# Side-chain swaps in a minibinder against a tellurium resistance protein

Our target is a tellurium resistance protein from Actinomycetes, or possibly one domain of it. The site is a stretch of strands, bordered by loops and helices, where hydrophobic side chains lie among charged ones.

Here is the target: MPRLGPRGRVILTPLDPTVTLNRLQSGVGALTVEAVCSPAVGDLAIGALYELTDGASSIVQRTTGLVAGPPRSRSPILTASREEFEQIHVDLRQTRTLQRLLVYAFSASGRPLQWGGTLVTRTFGGARVELPLDFGGHHGPVALMSLYNIDGEFVLRAEGEQVAGAARDVSRSFGYDRITWADHWMPVV

And here is our 89-residue starting binder: GDDFIFNLIRDGGAEEPTAGILDSASDEELVAYKAAIKVITEVAKASSNQKEFLIRLFAVNSPDPELRKALRVLYREIFHAVQEHRRQQ

Predicted complex (target, then binder):
């Protein structure tokens, strides 16, 4: 099972799709997930389906206003934002944490993307996990990367699953069955 | 207790936590799922506990794209089964 060195770099591929973070990497400070891409890609956005260890489940999706998970929490575990690039920040300092996570990408405008760039996950200590955003001419969301909490260690897995539809369809494909949907892009919060 | 799903799979019962997927599979899909079940069982038999099993399971790969797809589906079901069993305790 591949491990991520303290300041190491791992590239996830279909043939080597996983890396395991140790307990410190999984429990100290934060993880950040960022879609690093040129403007030539188009209106690429990211979101995430999440389940927390206390059973809370929903999404973060900055471009549709869902910037905190759990929503309306005074101390959210997840925060979606953008300075230069779309980012999801996971706070690891709280007693509840991720049970699992699925990061997906989509076109915020609905116009086709020129898929490219890299999804970069960074640990608090400065290690990074990279996943190429190479999905050709796919029209629709792509489920990019899963995280599974295995007794306090996060396993990151490249998924690369092209999905027809919207966030609701990604949710159904990956069995996030605790989320109620108001429409195909927006959960009931 | 906590290792129930792992012990079940190690003892040859992997079809139980994955039954919903297997029961709905086409004949073609079932060939790949049965191959994936064999791999999953071998990983469980090589593992000492549920944590080691799950970590090793998510690392399994194959050059066969149909086996890769089947493994991806089945290990998500196994992870769900582990979560559900823990919730019920």
């Amino acid at each position: 099972m591949p491990r991520l060195g303290p300041r190491g770099r791992v590239i996830l591929t279909p043939l080597d799709p996983t890396v395991t973070l140790n307990r410190l990497q999984s429990g100290v400070g934060a993880l950040t997930v960022e879609a690093v891409c040129s403007p030539a890609v188009g209106d690429l956005a990211i979101g995430a389906l999440y389940e927390l260890t206390d059973g809370a489940s929903s999404i973060v999706q900055r471009t549709t206003g869902l910037v905190a998970g759990p929503p309306r929490s005074r101390s959210p575990i997840l925060t979606a934002s953008r300075e230069e690039f779309e980012q999801i920040h996971v706070d690891l300092r709280q007693t509840r944490t991720l049970q699992r996570l699925l990061v997906y990408a989509f076109s915020a405008s609905g116009r086709p993307l020129q898929w490219g760039g890299t999804l970069v996950t960074r640990t608090f200590g400065g290690a990074r996990v990279e996943l190429p955003l190479d999905f050709g001419g796919h029209h629709g969301p792509v489920a990019l990367m899963s995280l599974y909490n295995i007794d306090g260690e996060f396993v990151l897995r490249a998924e690369g699953e092209q999905v027809a539809g919207a966030a609701r369809d990604v949710s159904r494909s990956f069995g996030y069955d605790r989320i109620t949907w108001a429409d195909h892009w927006m959960p009931v919060v | 207790g906590d290792d129930f799903i792992f012990n079940l799979i190690r003892d040859g019962g992997a079809e139980e936590p994955t039954a919903g997927i297997l029961d709905s599979a086409s004949d073609e899909e079932l060939v790949a799922y049965k191959a994936a079940i064999k791999v999953i069982t071998e990983v469980a038999k090589a593992s000492s506990n549920q944590k080691e099993f799950l970590i090793r399971l998510f690392a399994v790969n194959s050059p066969d794209p149909e086996l890769r797809k089947a493994l991806r589906v089945l290990y998500r079901e196994i992870f769900h089964a582990v979560q559900e069993h823990r919730r019920q305790q």

The binder meets the site with its fourth and fifth helices and the loop between them. Each step alters the best design so far, which we call the parent. All structures here are modeled, so take every effect on binding as a prediction rather than a measurement.

## Asparagine 61 to isoleucine

Set against the target, this variant shows a large predicted loss in affinity. In the binder's loop, Asn61 hydrogen-bonds to the backbone of target Pro14 and Leu15. An isoleucine side chain cannot do that, but the variant has no reliable placement, so the cause stays uncertain. We keep the parent.

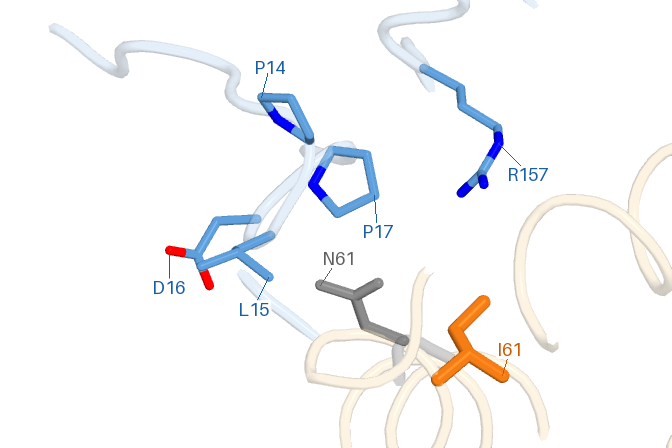
Asparagine 61 (old, gray) to isoleucine (new, orange), overlaid on the parent's pose near target Pro14 and Leu15 (blue). Throughout, dashed lines are the polar contacts of just the one model drawn; the description keeps to bonds found in a majority of the models.

## Leucine 54 to threonine, isoleucine 55 to tyrosine

The predicted effect is weaker binding. Both fourth-helix positions still touch target Ile150, and Tyr55 adds a hydrogen bond to target Glu153. Perhaps more polar side chains suit this hydrophobic spot poorly, though we cannot separate the swaps.

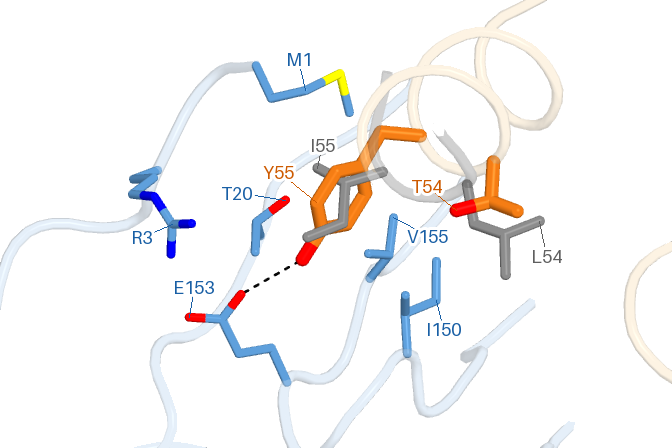
Leucine 54 to threonine and isoleucine 55 to tyrosine, near target Ile150 and Glu153.

## Isoleucine 55 to leucine

This swap is predicted to favor binding, and we carry it forward. Leucine rests against target Met1 and Ile150, just as isoleucine does, so local contacts don't explain the gain. Farther off, binder Arg72 and Arg76 pick up contacts with target Phe174, which may contribute.

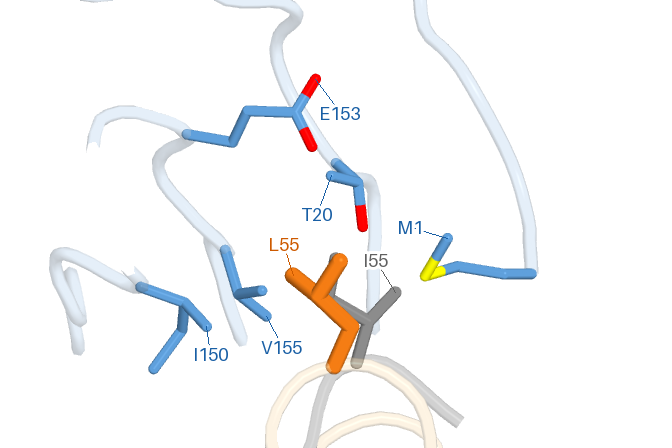
Isoleucine 55 to leucine, beside target Met1 and Ile150.

## Leucine 54 to phenylalanine, phenylalanine 79 to tyrosine

The modeled outcome is a less stable complex. Binder Phe54 still meets target Ile150. On the fifth helix, Tyr79 gains hydrogen bonds to target Gln99 and Asn149 but loses contact with Ile150. New hydrogen bonds need not repay the cost of taking a hydroxyl out of water.

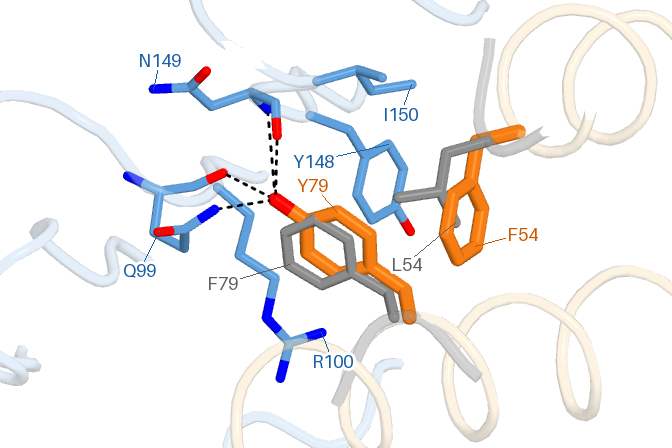
Leucine 54 to phenylalanine and phenylalanine 79 to tyrosine, near target Gln99 and Ile150.

## Phenylalanine 58 to asparagine, alanine 59 to leucine

This variant shows a computed loss in affinity. On the fourth helix, Phe58 lies against target Tyr148 and Ile150, while asparagine reaches only target Val155. Binder Leu59 finds target Met1 and Pro2, apparently without making up for the lost hydrophobic cover.

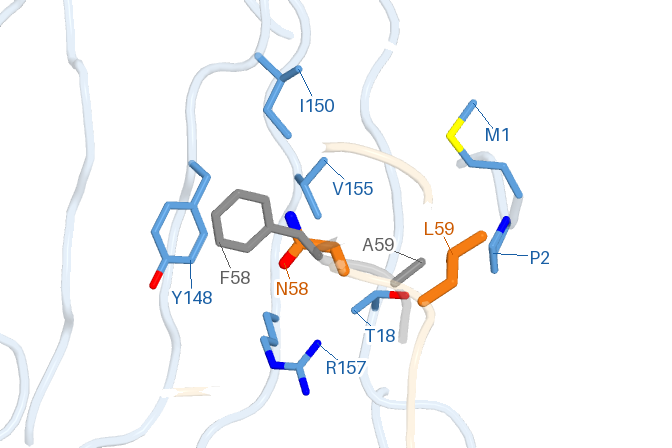
Phenylalanine 58 to asparagine and alanine 59 to leucine, near target Met1, Tyr148 and Val155.

## Phenylalanine 58 to tyrosine, valine 60 to glutamine

We expect binding to get much weaker. In the parent, Phe58 and the loop's Val60 both hydrogen-bond through their backbones to target Arg157. The more polar pair may disturb that arrangement, but the variant cannot be placed with confidence.

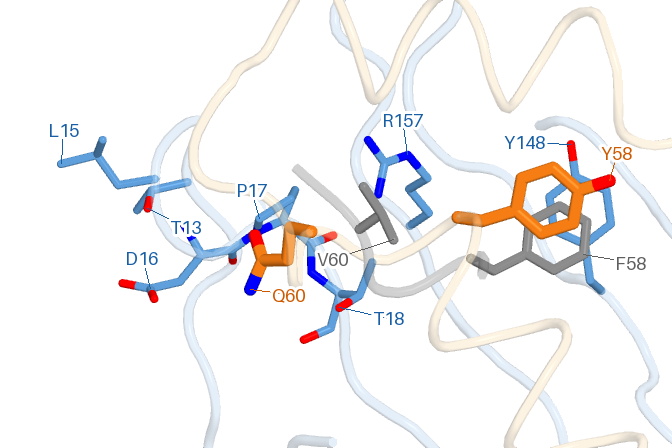
Phenylalanine 58 to tyrosine and valine 60 to glutamine, overlaid on the parent's pose near target Tyr148 and Arg157.

## Glutamine 83 to threonine

This swap is predicted to be roughly neutral, so the parent stays. On the fifth helix, Gln83 hydrogen-bonds to target Gln99, which the shorter threonine hardly reaches. That bond seems to be worth little here.

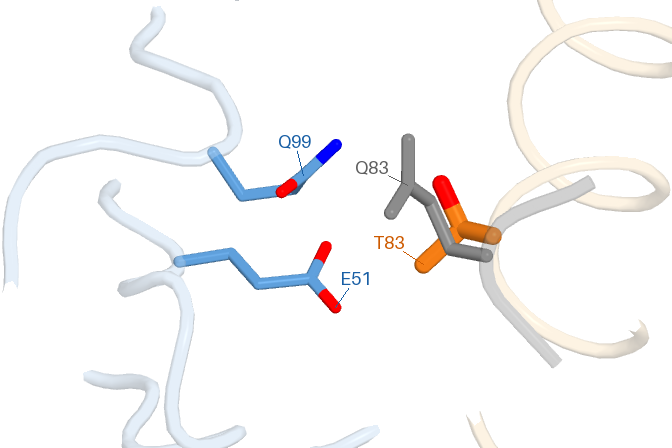
Glutamine 83 to threonine, near target Glu51 and Gln99.

## Arginine 76 to valine, arginine 87 to lysine

These swaps leave the modeled complex about as stable as before. On the fifth helix, Arg76 hydrogen-bonds to the backbone of target Ser173 and Phe174, but sits near the target's positive Arg100. Valine sheds both the bonds and the repulsion, which may cancel out. Binder Lys87 gains a hydrogen bond to the backbone of target Thr53.

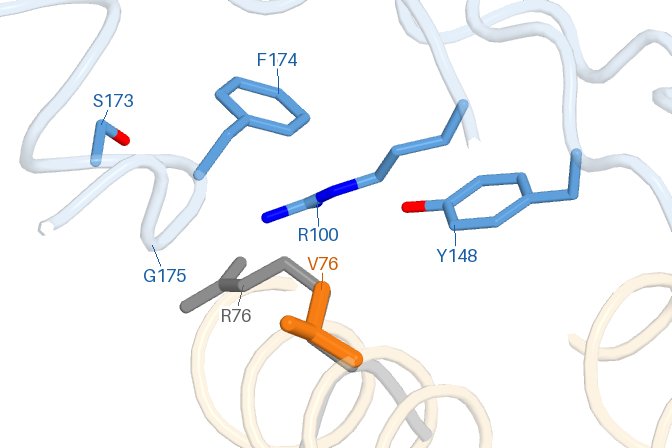
Arginine 76 to valine, near target Arg100 and Phe174.

## Arginine 76 to isoleucine, arginine 86 to glutamate

This variant shows a large predicted gain in affinity and becomes the parent. Binder Ile76 removes the charge near target Arg100 while staying against target Phe174, which valine only grazes. Binder Arg72 gains hydrogen bonds to target Ser173, and position 86 gives up its salt bridge to target Asp151. Packing without repulsion is a plausible explanation, but neither swap is tested alone.

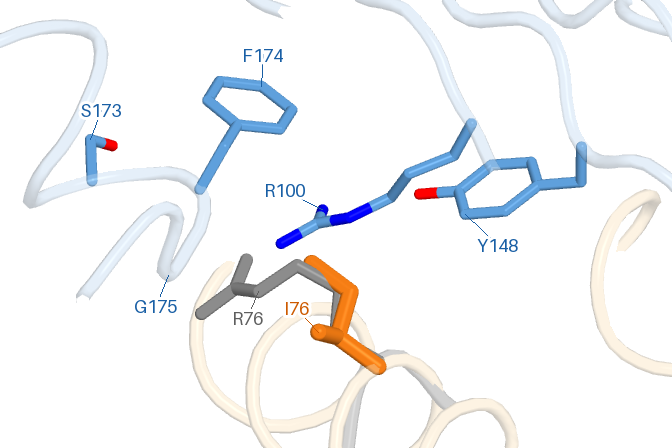
Arginine 76 to isoleucine, near target Arg100, Ser173 and Phe174.

## Alanine 35 to lysine, asparagine 61 to valine

Binding is expected to get neither stronger nor weaker. Position 35, on the binder's third helix, makes no lasting target contact. Binder Val61 trades a hydrogen bond to target Pro14 for packing against Pro17. So this parent can do without asparagine, and the contacts don't explain why isoleucine fares so differently in the starting design.

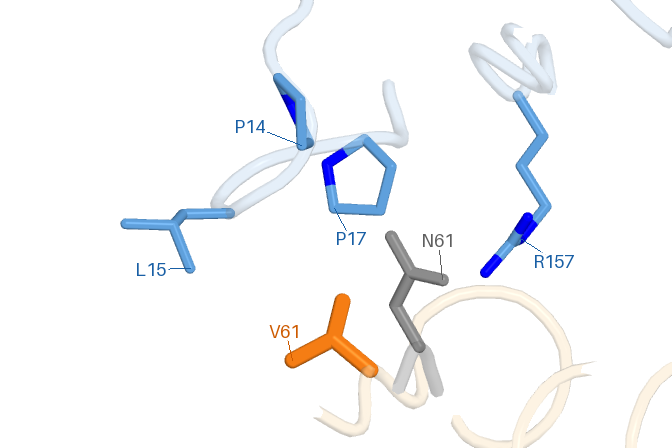
Asparagine 61 to valine, near target Pro14 and Pro17.

## Arginine 68 to asparagine, glutamine 83 to threonine

This pair is predicted to be strongly unfavorable. The fifth helix loses the salt bridge from Arg68 to target Glu161, while Thr83 still touches target Gln99. Because threonine alone is neutral in an earlier parent, suspicion falls on the lost bridge, although binder Lys51 and Leu54 also change contacts.

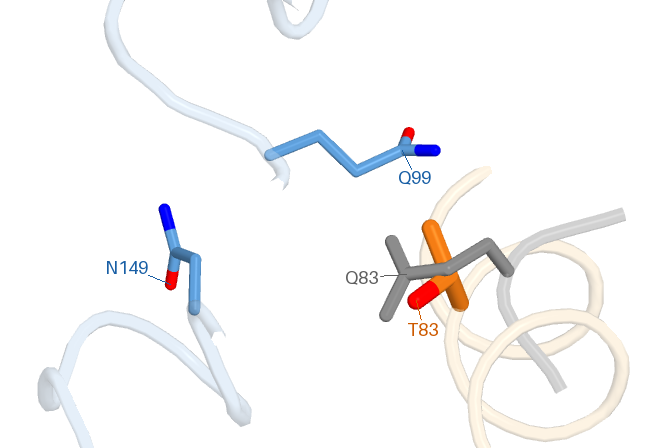
Glutamine 83 to threonine, near target Gln99 and Asn149.

## Phenylalanine 58 to glutamine, histidine 80 to tyrosine

Together, these destabilize the modeled complex. Binder Gln58 keeps the backbone bond to target Arg157 but exchanges target Ile150 for Val155. On the fifth helix, Tyr80 adds hydrogen bonds to target Arg100 and Gly175. A polar amide on a hydrophobic patch may cost more than those bonds return.

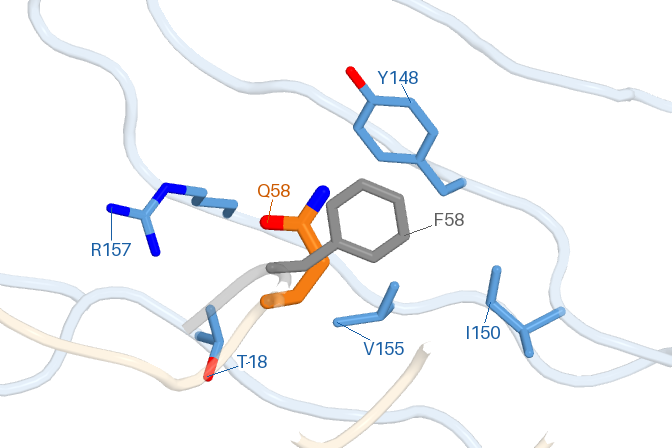
Phenylalanine 58 to glutamine, near target Tyr148, Ile150 and Val155.

## Valine 60 to tryptophan, asparagine 61 to tryptophan

This variant shows essentially no change in computed affinity. The binder's loop loses hydrogen bonds to target Arg157 and Pro14, while Trp61 settles against target Leu15. New packing, here and elsewhere, may compensate.

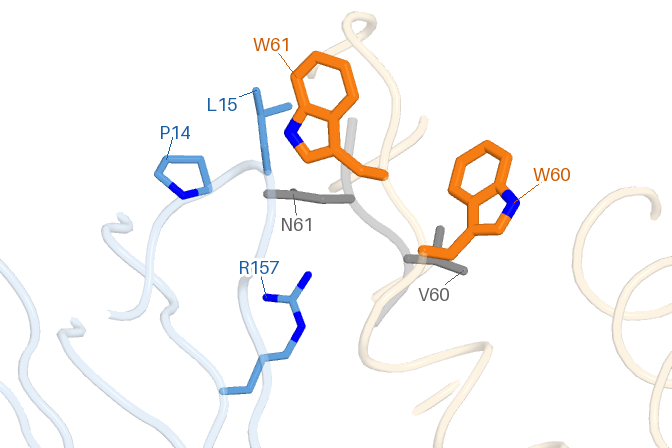
Valine 60 and asparagine 61 to tryptophan, near target Leu15 and Arg157.

## Tyrosine 75 to aspartate, phenylalanine 79 to asparagine

The expected effect is far weaker binding. On the fifth helix, Tyr75 hydrogen-bonds to target Arg157, and Phe79 covers target Gln99, Arg100 and Tyr148. Their small polar replacements scarcely reach the target, suggesting that at least one ring supplies important contact.

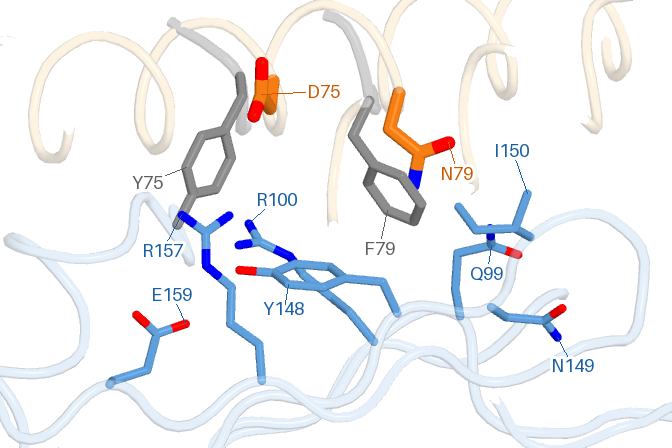
Tyrosine 75 to aspartate and phenylalanine 79 to asparagine, near target Arg100, Tyr148 and Arg157.

## Phenylalanine 58 to methionine, phenylalanine 79 to glutamate

These swaps are computed to be very unfavorable. Binder Met58 still lies against target Tyr148. Binder Glu79 leaves that tyrosine, forming a salt bridge to target Arg100 and a hydrogen bond to Gln99. Charge pairing may be a poor substitute for the ring, though methionine could share the blame.

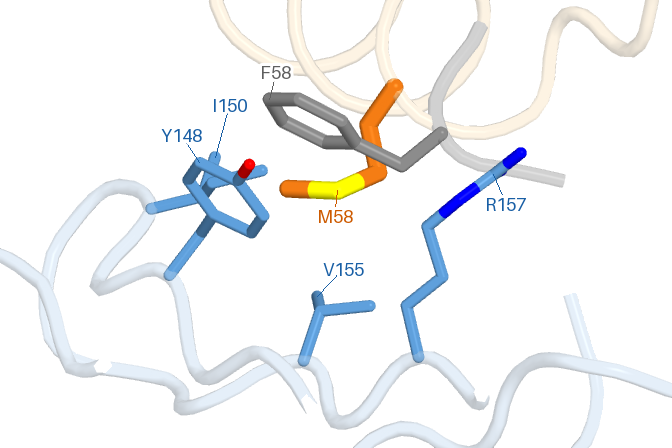
Phenylalanine 58 to methionine, near target Tyr148, Val155 and Arg157.

## Leucine 55 to isoleucine, phenylalanine 58 to leucine

The predicted outcome is a more stable complex, and both swaps go forward. Binder Ile55, our starting residue, now reaches target Ile150 and Val155 as well as Met1. Binder Leu58 fits against target Tyr148, Val155 and Arg157. Since leucine is the better residue at 55 in an earlier parent with Phe58, these neighbors may need choosing together.

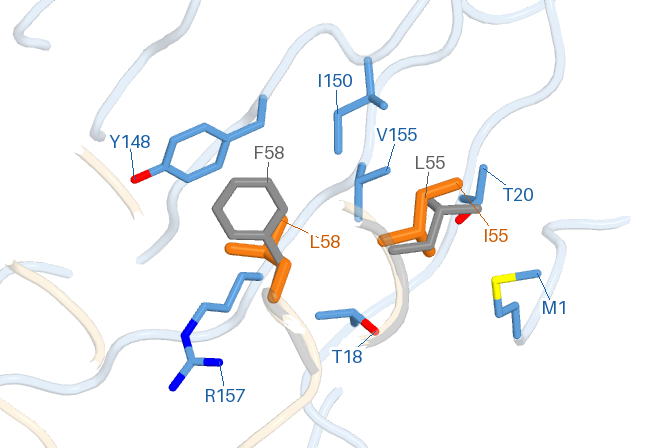
Leucine 55 to isoleucine and phenylalanine 58 to leucine, near target Tyr148, Ile150 and Val155.

## Arginine 72 to phenylalanine, histidine 80 to leucine

This variant shows a large loss in predicted affinity. On the fifth helix, Phe72 still touches target Phe174, but lacks arginine's salt bridge to target Glu161 and hydrogen bonds to Ser173. Binder Leu80 loses the bond to target Glu51, and binder Arg68 also parts from Glu161. These target residues appear to want polar partners.

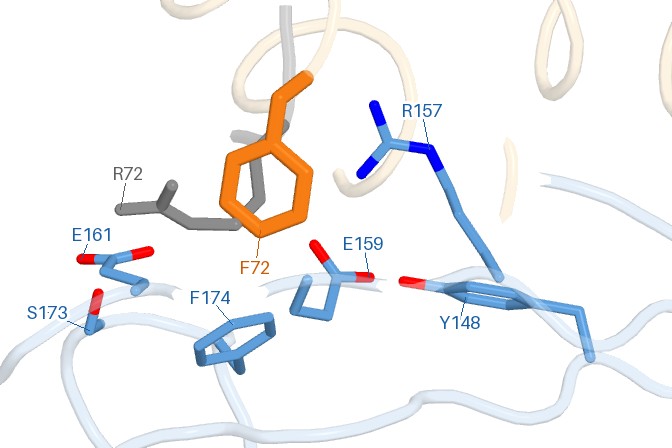
Arginine 72 to phenylalanine, near target Glu161, Ser173 and Phe174.

## Tyrosine 75 to arginine

We expect binding to stay about the same, and we keep the parent. Binder Tyr75 leans on target Tyr148, whereas arginine lies along target Arg157. Contact from its long side chain may offset the repulsion between like charges.

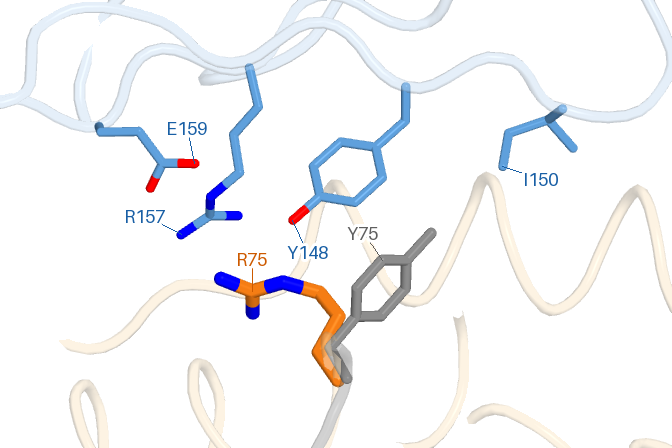
Tyrosine 75 to arginine, near target Tyr148 and Arg157.

## What this target wants

Our best design is predicted to bind far better than the start, with a confidently modeled interface. It carries phenylalanine 58 to leucine, arginine 76 to isoleucine and arginine 86 to glutamate.

Here is its sequence: GDDFIFNLIRDGGAEEPTAGILDSASDEELVAYKAAIKVITEVAKASSNQKEFLIRLLAVNSPDPELRKALRVLYIEIFHAVQEHERQQ

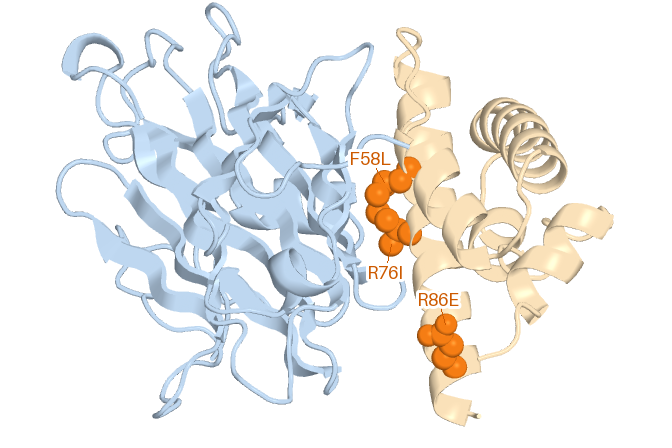
The final complex, with the target pale blue, the binder pale orange and side chains that differ from the start as orange spheres.

The predictions favor a hydrophobic center, with binder Leu54, Ile55 and Leu58 over target Met1, Tyr148, Ile150 and Val155, and binder Phe79 against target Arg100 and Tyr148. Beside target Phe174, they favor uncharged Ile76, at least when paired with Glu86.

Around that center, they favor polar partners: binder Arg68 and Arg72 for target Glu161, and possibly His80 for target Glu51. Binder positions 60, 61, 75 and 83 tolerate some swaps, depending on context.

They argue against polar replacements at binder positions 58 and 79, even those that add hydrogen bonds, and against removing the arginines that face target Glu161. Most of this evidence comes from paired swaps, so each residue's share remains an inference.